# Editing a nanobody against a fibronectin type-III domain of human usherin

Target, the usherin domain: GLRNFIVEQKENGRALLLQWSEPMRTNGVIKTYNIFSDGFLEYSGLNRQFLFRRLDPFTLYTLTLEACTRAGCAHSAPQPLWTDEA

Binder, the starting nanobody (VHH): QVQLVESGGGVVQPGRSLRLSCAASGSVSSINVMGWYRQAPGKQRELVASIIIVINRPNYADSVKGRFTISRDNSKNTMYLQMNSLKPEDTAVYYCYAVAYVEPEGGYEERVDYWGQGTQVTVSS

Co-folded model of the target and the binder:
């Protein structure tokens, strides 16, 4: 299954560096990873890291990771993440 | 850099159809998501439709589901929005947008948004 993000605070609470692992079990070759923040698509690509910028400090963002193959997509549980104070 | 050019807007009567086009040029291989936003006078810009290119998965606003269809012509790097059964509330400036993910030297992959100039769609008797 999909694992939680490894998160590093950046830009004094205005960015989160997100990293994740390839799923332990897949139903084929990964075609894309998608990241949603409170339902809005923020990332779609094949890397396993993403700098999520232009965030507000001391603000809650709820993130979901989705991994898609030819067979379909699997998603993580929502992960609540706070940005640092500025 | 990516440049986006919309066309196909105009004035039509309610119930009629229009097809918008968005031609992409420049670093087009870097585009992961394309779509359409619209903005009516005095309102905030809202998502109309988008598509995650590699999995060909469209997403539509509830207000346009069943009436609008997003599609792409990969050979021409052109995206289309087929707008059927147009209503006066569809009147807006429609903007093509694209999202790329770029990795500056020594940095991390980050999101870059590109916007077209907009094309006016007016639905009135």
């Amino acid at each position: 299954g999909l694992r939680n993000f490894i998160v590093e605070q950046k830009e004094n609470g205005r960015a989160l560096l997100l990293q994740w692992s390839e799923p332990m079990r897949t139903n084929g070759v990964i075609k894309t990873y998608n990241i949603f923040s409170d339902g809005f698509l923020e990332y779609s690509g094949l890397n396993r890291q993403f700098l999520f910028r232009r965030l507000d400090p001391f603000t809650l963002y709820t993130l979901t990771l989705e991994a898609c193959t030819r067979a379909g997509c699997a998603h993580s549980a929502p992960q609540p993440l706070w940005t640092d104070e500025a | 850099q990516v440049q986006l050019v919309e066309s196909g807007g105009g004035v039509v009567q309610p119930g009629r159809s229009l097809r918008l086009s968005c031609a992409a040029s420049g670093s087009v291989s870097s585009i992961n998501v394309m779509g359409w936003y619209r903005q009516a006078p005095g309102k905030q810009r809202e998502l109309v439709a988008s598509i995650i290119i590699v999995i060909n998965r469209p997403n539509y606003a509830d207000s346009v589901k069943g009436r609008f269809t997003i599609s792409r012509d990969n050979s021409k790097n052109t995206m289309y929005l087929q707008m059927n059964s147009l209503k006066p509330e569809d009147t807006a400036v429609y903007y093509c947008y694209a999202v790329a993910y770029v990795e500056p030297e020594g940095g991390y992959e980050e999101r870059v948004d590109y916007w077209g100039q907009g094309t006016q769609v007016t639905v009135s008797s």

The site lies almost entirely on the target's strands. Target residues Leu41 to Ser44 offer side chains and backbone groups for contact, Leu17, Phe50 and Leu51 add nonpolar surface, and Glu42, Arg53 and Glu66 supply charges.

The nanobody engages this surface with all three binding loops. CDR1 meets target Leu41 and Ser44, CDR2 reaches the area around Thr32 and Cys68, and CDR3 covers much of the stretch from Leu41 to Arg53. Numbering is sequential along each chain and follows no antibody scheme.

All structures and effects on binding described here are computed, and none has been tested by experiment. Each candidate is built from and compared with the template, the best design so far.

## 1. Isoleucine 55 to valine

Changing isoleucine 55 to valine in CDR2 is predicted to be harmful. Binder Ile55 rests against target Thr32 and Cys68. Valine, one carbon smaller, keeps these partners and adds Lys31, so the local contacts do not explain the result.

The losses appear in CDR3. Although binder Tyr108 gains contact with target Leu51, binder Tyr101 and Glu109 lose hydrogen bonds to the target backbone at Ser44 and Leu51, and binder Arg111 leaves target Phe50. The edit may subtly shift how the whole nanobody sits. The template keeps isoleucine.

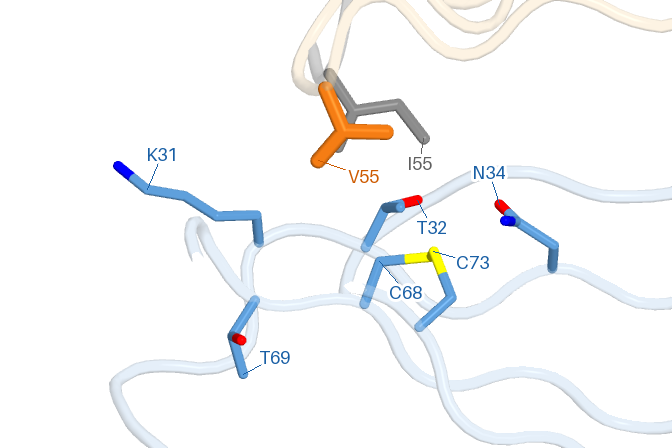
Isoleucine 55 to valine, with the old side chain gray, the new one orange, and target residues including Lys31, Thr32 and Cys68 blue. Dashes in these pictures mark polar contacts in a single prediction; the text follows the consensus of the predictions, so the two can differ.

## 2. Isoleucine 55 to asparagine, tyrosine 108 to isoleucine

This candidate combines isoleucine 55 to asparagine with tyrosine 108 to isoleucine, and it underperforms badly in silico. In the template, these residues lie against target Thr32 and Cys68 and against target Leu17, respectively. The candidate cannot be placed reliably on the target, so its contacts are unknown.

Asparagine brings a polar amide to a largely nonpolar contact, while isoleucine lacks tyrosine's broad ring. Either could be responsible, and neither is kept.

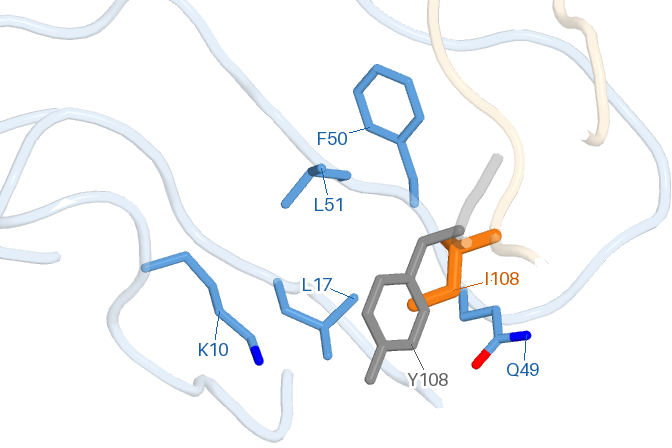
Tyrosine 108 to isoleucine, near target Lys10, Leu17 and Leu51.

## 3. Arginine 111 to isoleucine

The edit of arginine 111 to isoleucine is predicted to be very harmful. In CDR3, Arg111 forms a salt bridge with target Glu42, hydrogen-bonds to the backbone of Leu41 and leans on Phe50.

Isoleucine offers nonpolar surface but lacks arginine's reach, charge and side-chain hydrogen-bond donors. Those losses plausibly explain why no dependable binding arrangement emerges. Arg111 stays.

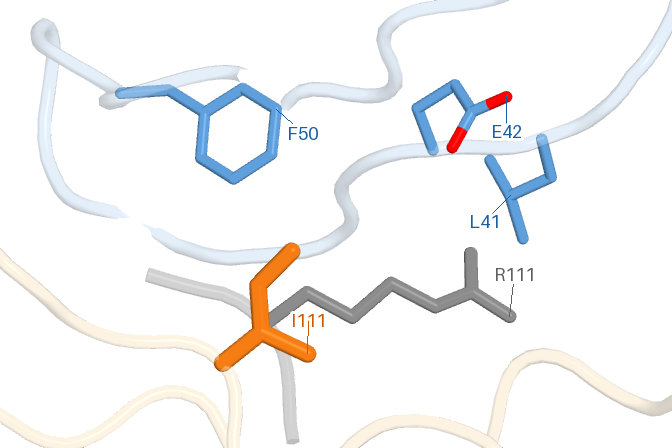
Arginine 111 to isoleucine, with target Leu41, Glu42 and Phe50.

## 4. Isoleucine 55 to tryptophan, tyrosine 101 to asparagine

With isoleucine 55 to tryptophan and tyrosine 101 to asparagine, the nanobody greatly underperforms the template in silico. Tyr101 in CDR3 lies across target Glu42, Tyr43, Ser44 and Phe50 and hydrogen-bonds to the backbone from Glu42 to Ser44.

Asparagine may be too short to span that patch, and tryptophan may crowd target Thr32 and Cys68. The candidate's placement is uncertain and the two effects cannot be separated. Both edits are dropped.

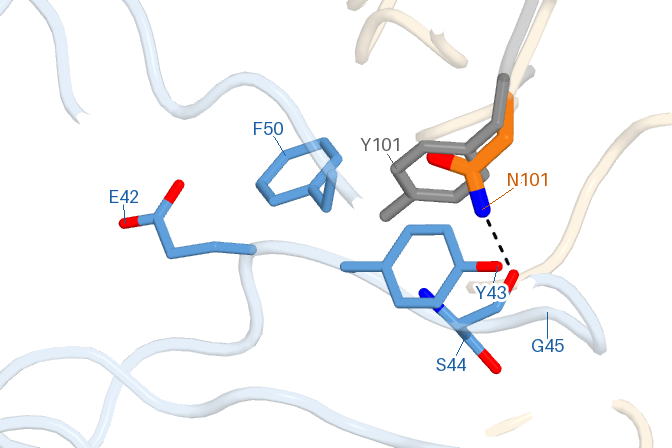
Tyrosine 101 to asparagine, beside target Glu42, Tyr43, Ser44 and Phe50.

## 5. Isoleucine 52 to arginine, tyrosine 101 to isoleucine

Together, isoleucine 52 to arginine and tyrosine 101 to isoleucine are predicted to be strongly harmful. Ile52 in CDR2 makes a hydrophobic contact with target Leu41, an unpromising partner for a charged group. At binder position 101, isoleucine removes both the ring and the hydroxyl.

No trustworthy model of the complex results, and either edit could account for that. The template is unchanged.

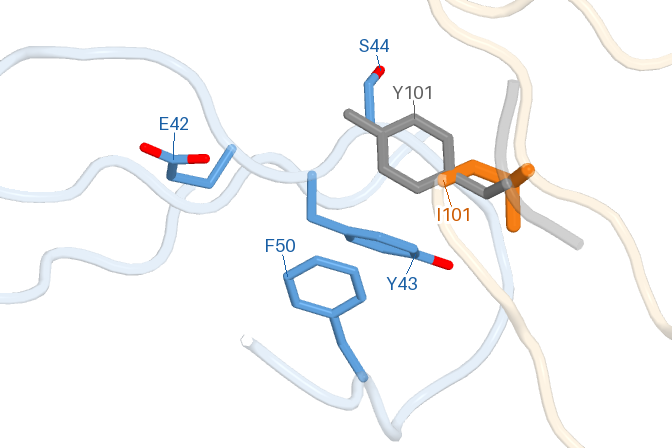
Tyrosine 101 to isoleucine, with the candidate laid onto the template's pose beside target Glu42, Tyr43, Ser44 and Phe50.

## 6. Tyrosine 101 to arginine

On its own, tyrosine 101 to arginine underperforms by a wide margin in silico. Tyrosine's close fit along target Glu42 to Ser44 gives way to a complex too uncertain to interpret.

Here the effect belongs to position 101 alone. Arginine is long, donates hydrogen bonds and might seem a good match for target Glu42, yet it does not substitute. The patch probably favors a flat, rigid ring with a polar tip, which also fits candidates 4 and 5. Tyr101 remains.

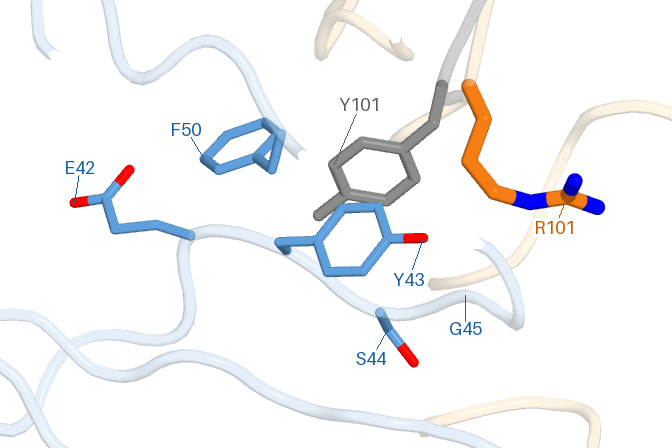
Tyrosine 101 to arginine, with target Glu42 through Gly45 and Phe50.

## 7. Glutamate 103 to tryptophan, tyrosine 108 to leucine

Pairing glutamate 103 to tryptophan with tyrosine 108 to leucine is predicted to be very harmful. In the template's CDR3, Glu103 only grazes target Asn47 and Gln49, while Tyr108 sits against target Leu17. The candidate finds no convincing position and is set aside.

Both candidates lacking Tyr108 fare poorly, which hints that its ring matters. Each carries another edit, however, and here the bulky tryptophan could be the cause.

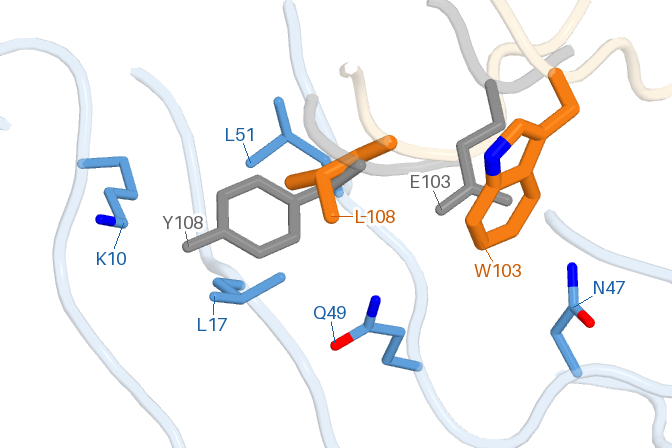
Tyrosine 108 to leucine and glutamate 103 to tryptophan, near target Leu17, Asn47, Gln49 and Leu51.

## 8. Valine 54 to alanine

Changing valine 54 to alanine is predicted to be helpful. In CDR2, Val54 touches target Lys31 and Thr32, whereas alanine touches only Thr32.

Less contact can therefore accompany a better design. A branched, nonpolar side chain may sit awkwardly beside these polar residues, although the contacts alone do not establish a reason. Ala54 enters the template.

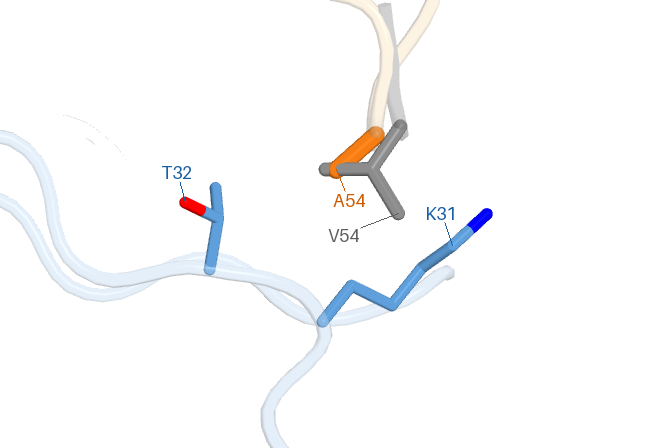
Valine 54 to alanine, beside target Lys31 and Thr32.

## 9. Arginine 111 to proline

The candidate carrying arginine 111 to proline severely underperforms in silico. Proline makes no lasting target contact, giving up arginine's interactions with Leu41, Glu42 and Phe50. Binder Tyr101 and Glu109 also lose hydrogen bonds to the target backbone at Ser44 and Leu51, perhaps because proline constrains the loop.

The backbone of binder Ala54 gains a hydrogen bond to target Lys31, and binder Tyr108 reaches target Leu51, but these apparently do not compensate. The template retains arginine.

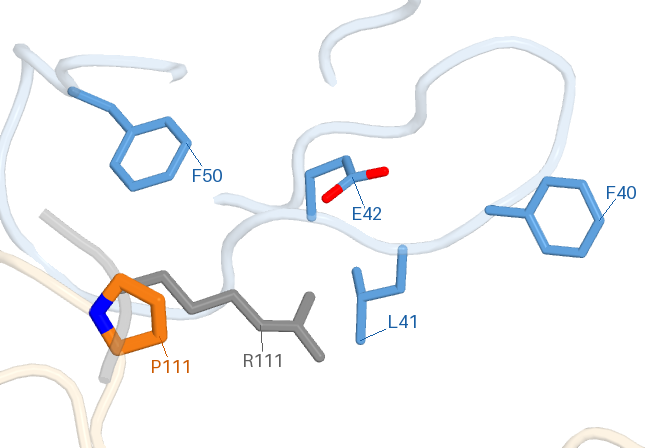
Arginine 111 to proline, with target Phe40, Leu41, Glu42 and Phe50.

## 10. Glutamate 103 to threonine

With glutamate 103 to threonine, the nanobody outperforms the template in silico. Glutamate's marginal contact with target Asn47 and Gln49 disappears, and threonine has no consistent partner on the target. Further along CDR3, Tyr108 gains contact with target Lys10.

The benefit may be indirect, with a shorter, uncharged residue letting the loop settle more favorably. Thr103 is carried forward alongside Ala54.

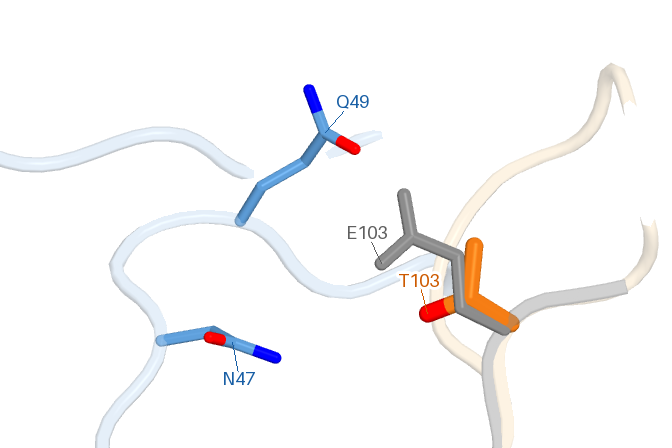
Glutamate 103 to threonine, near target Asn47 and Gln49.

## 11. Valine 99 to threonine, glutamate 109 to aspartate

The combination of valine 99 to threonine and glutamate 109 to aspartate is predicted to be harmless, with no clear gain. Neither residue at binder position 99 steadily engages the target. Binder Glu109 contacts and hydrogen-bonds to target Tyr43 and Asn47, while its backbone pairs with that of Leu51.

The shorter aspartate keeps the charge and these interactions, adding hydrogen bonding to target Gln49 and contact with Gln49 and Phe50. Binder Glu110 gains contact with target Leu51 as binder Tyr108 loses target Lys10. Neither edit is adopted.

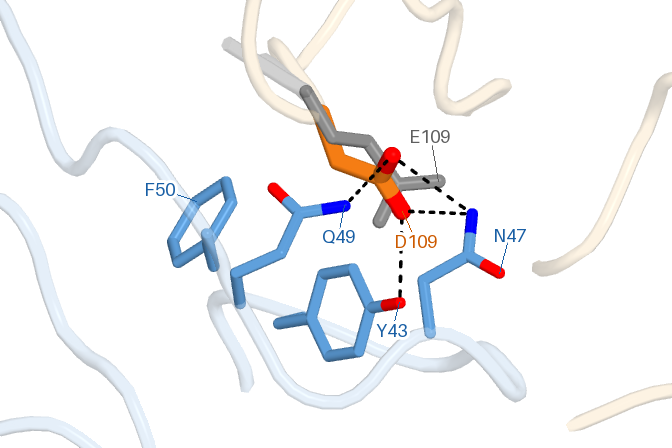
Glutamate 109 to aspartate, with target Tyr43, Asn47, Gln49 and Phe50.

## 12. Glutamate 109 to aspartate

Made alone, glutamate 109 to aspartate roughly matches the template in silico. The contacts change just as in candidate 11, suggesting that the edit at position 99 contributes little there.

The added interactions around target Gln49 may be offset by the lost contact with Lys10, or by the cost of taking polar groups out of water. The template stays as it is.

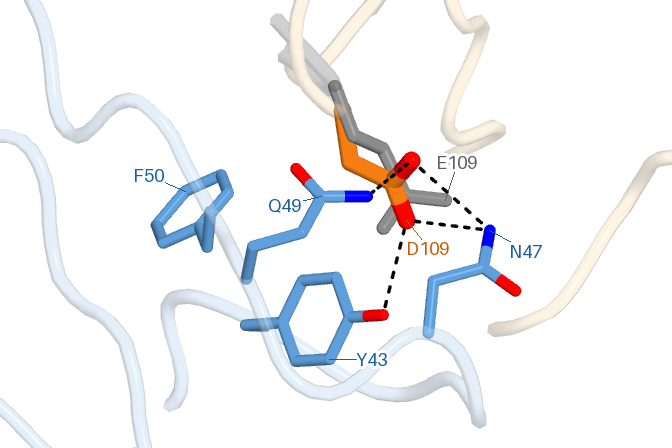
Glutamate 109 to aspartate, among target Tyr43, Asn47, Gln49 and Phe50.

## 13. Arginine 111 to tyrosine

Switching arginine 111 to tyrosine is predicted to be highly harmful. A ring could in principle meet target Phe50, but it cannot reproduce the salt bridge with Glu42, and the modeled complex has no reliable geometry.

Branched, cyclic and aromatic replacements all fare poorly here, so arginine's combination of charge, reach and hydrogen bonding probably matters. The edit is discarded.

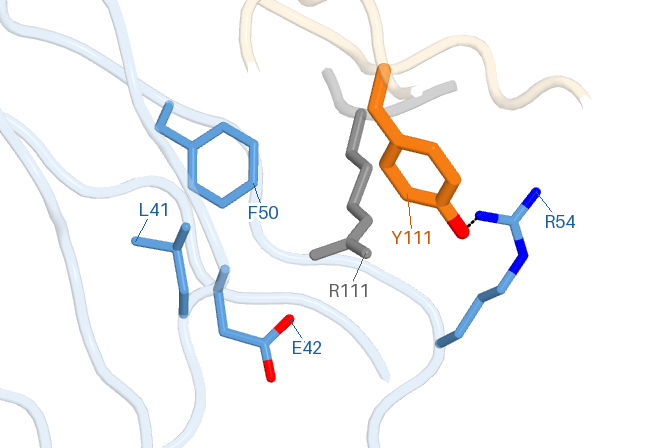
Arginine 111 to tyrosine, near target Leu41, Glu42, Phe50 and Arg54.

## 14. Asparagine 32 to arginine, isoleucine 52 to valine

Asparagine 32 to arginine and isoleucine 52 to valine are jointly predicted to be harmless, leaving performance about level. In CDR1, arginine preserves asparagine's contact with target Ser44 and the hydrogen bond to its backbone, and it extends to Gly45.

In CDR2, the smaller valine only brushes target Leu41, Asn34 and Ser44. Binder Tyr101 also loses packing against target Ser44, and binder Tyr108 against target Lys10. Gains and losses may cancel, and neither edit is kept.

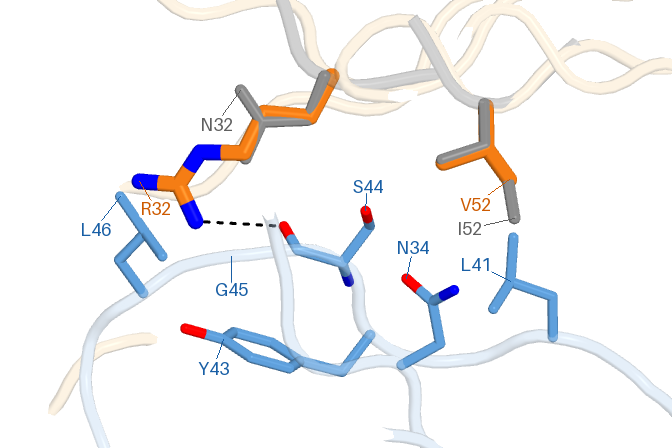
Asparagine 32 to arginine and isoleucine 52 to valine, near target Asn34, Leu41, Ser44 and Gly45.

## 15. Glutamate 105 to proline

The edit of glutamate 105 to proline makes no appreciable difference in silico. Neither residue holds a contact with the target. This part of CDR3 seems to tolerate both a lost charge and a stiffer backbone. The template keeps Glu105.

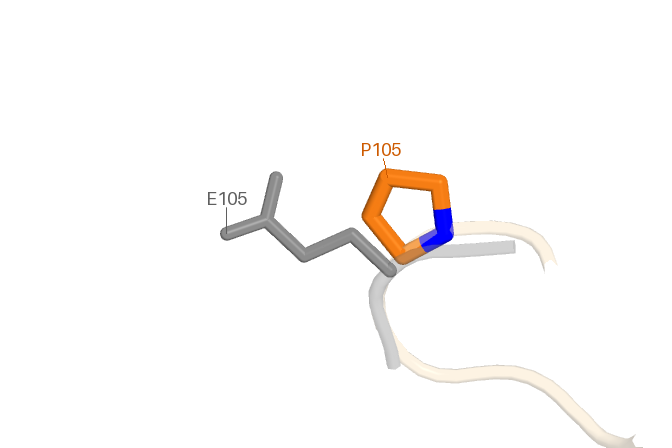
Glutamate 105 to proline, with no target residue close enough to be drawn.

## 16. Proline 104 to glutamine, glutamate 109 to aspartate

Combining proline 104 to glutamine with glutamate 109 to aspartate is predicted to be helpful. Binder position 104 has no stable target contact before or after. Asp109 keeps glutamate's interactions with target Tyr43 and Asn47, and its backbone now pairs with that of Gln49 as well as Leu51.

The backbone of binder Gly107 gains a hydrogen bond to target Asn47. Binder Glu110 shifts its packing from target Arg53 to Leu51 while retaining the salt bridge, and binder Tyr108 leaves target Lys10.

Since Asp109 alone is neutral, the edit at 104 makes the difference in this pairing, perhaps by freeing the loop to align with the target strand. Whether it would help without Asp109 is untested. Both edits are adopted.

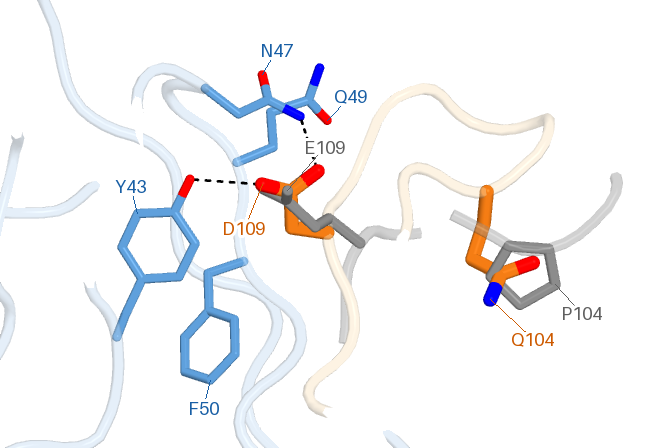
Glutamate 109 to aspartate and proline 104 to glutamine, with target Tyr43, Asn47, Gln49 and Phe50.

## The resulting design

Candidate 16 is the best overall and far outperforms the starting nanobody in silico, with a confidently modeled interface. It carries valine 54 to alanine, glutamate 103 to threonine, proline 104 to glutamine and glutamate 109 to aspartate.

Final sequence: QVQLVESGGGVVQPGRSLRLSCAASGSVSSINVMGWYRQAPGKQRELVASIIIAINRPNYADSVKGRFTISRDNSKNTMYLQMNSLKPEDTAVYYCYAVAYVTQEGGYDERVDYWGQGTQVTVSS

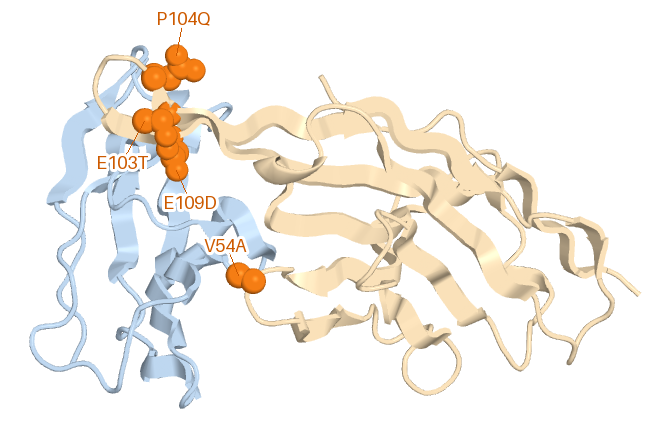
The whole final complex, with the target pale blue, the binder pale orange and the side chains that differ from the start as orange spheres.

## What this target wants from a binder

The predictions favor an interface anchored by CDR3, with tyrosine at 101 lying along target Glu42 to Ser44 and arginine at 111 bridging to target Glu42. Either acidic residue suits binder position 109, beside target Tyr43 and Asn47. Binder Tyr108 appears worth keeping against target Leu17, although it is never edited alone. Salt bridges from binder Arg57 and Glu110 to target Glu66 and Arg53 persist, but no edit tests them.

In CDR2, the models prefer small alanine at 54 and isoleucine at 55, with a nonpolar residue at 52 facing target Leu41. In CDR1, either asparagine or arginine at 32 can bond to the backbone of target Ser44. Loop positions outside the contact surface also count: the predictions favor threonine at 103, and glutamine at 104 alongside Asp109.

They argue against replacing binder Tyr101 or Arg111, against trimming Ile55, and against assuming that extra contacts make a better design.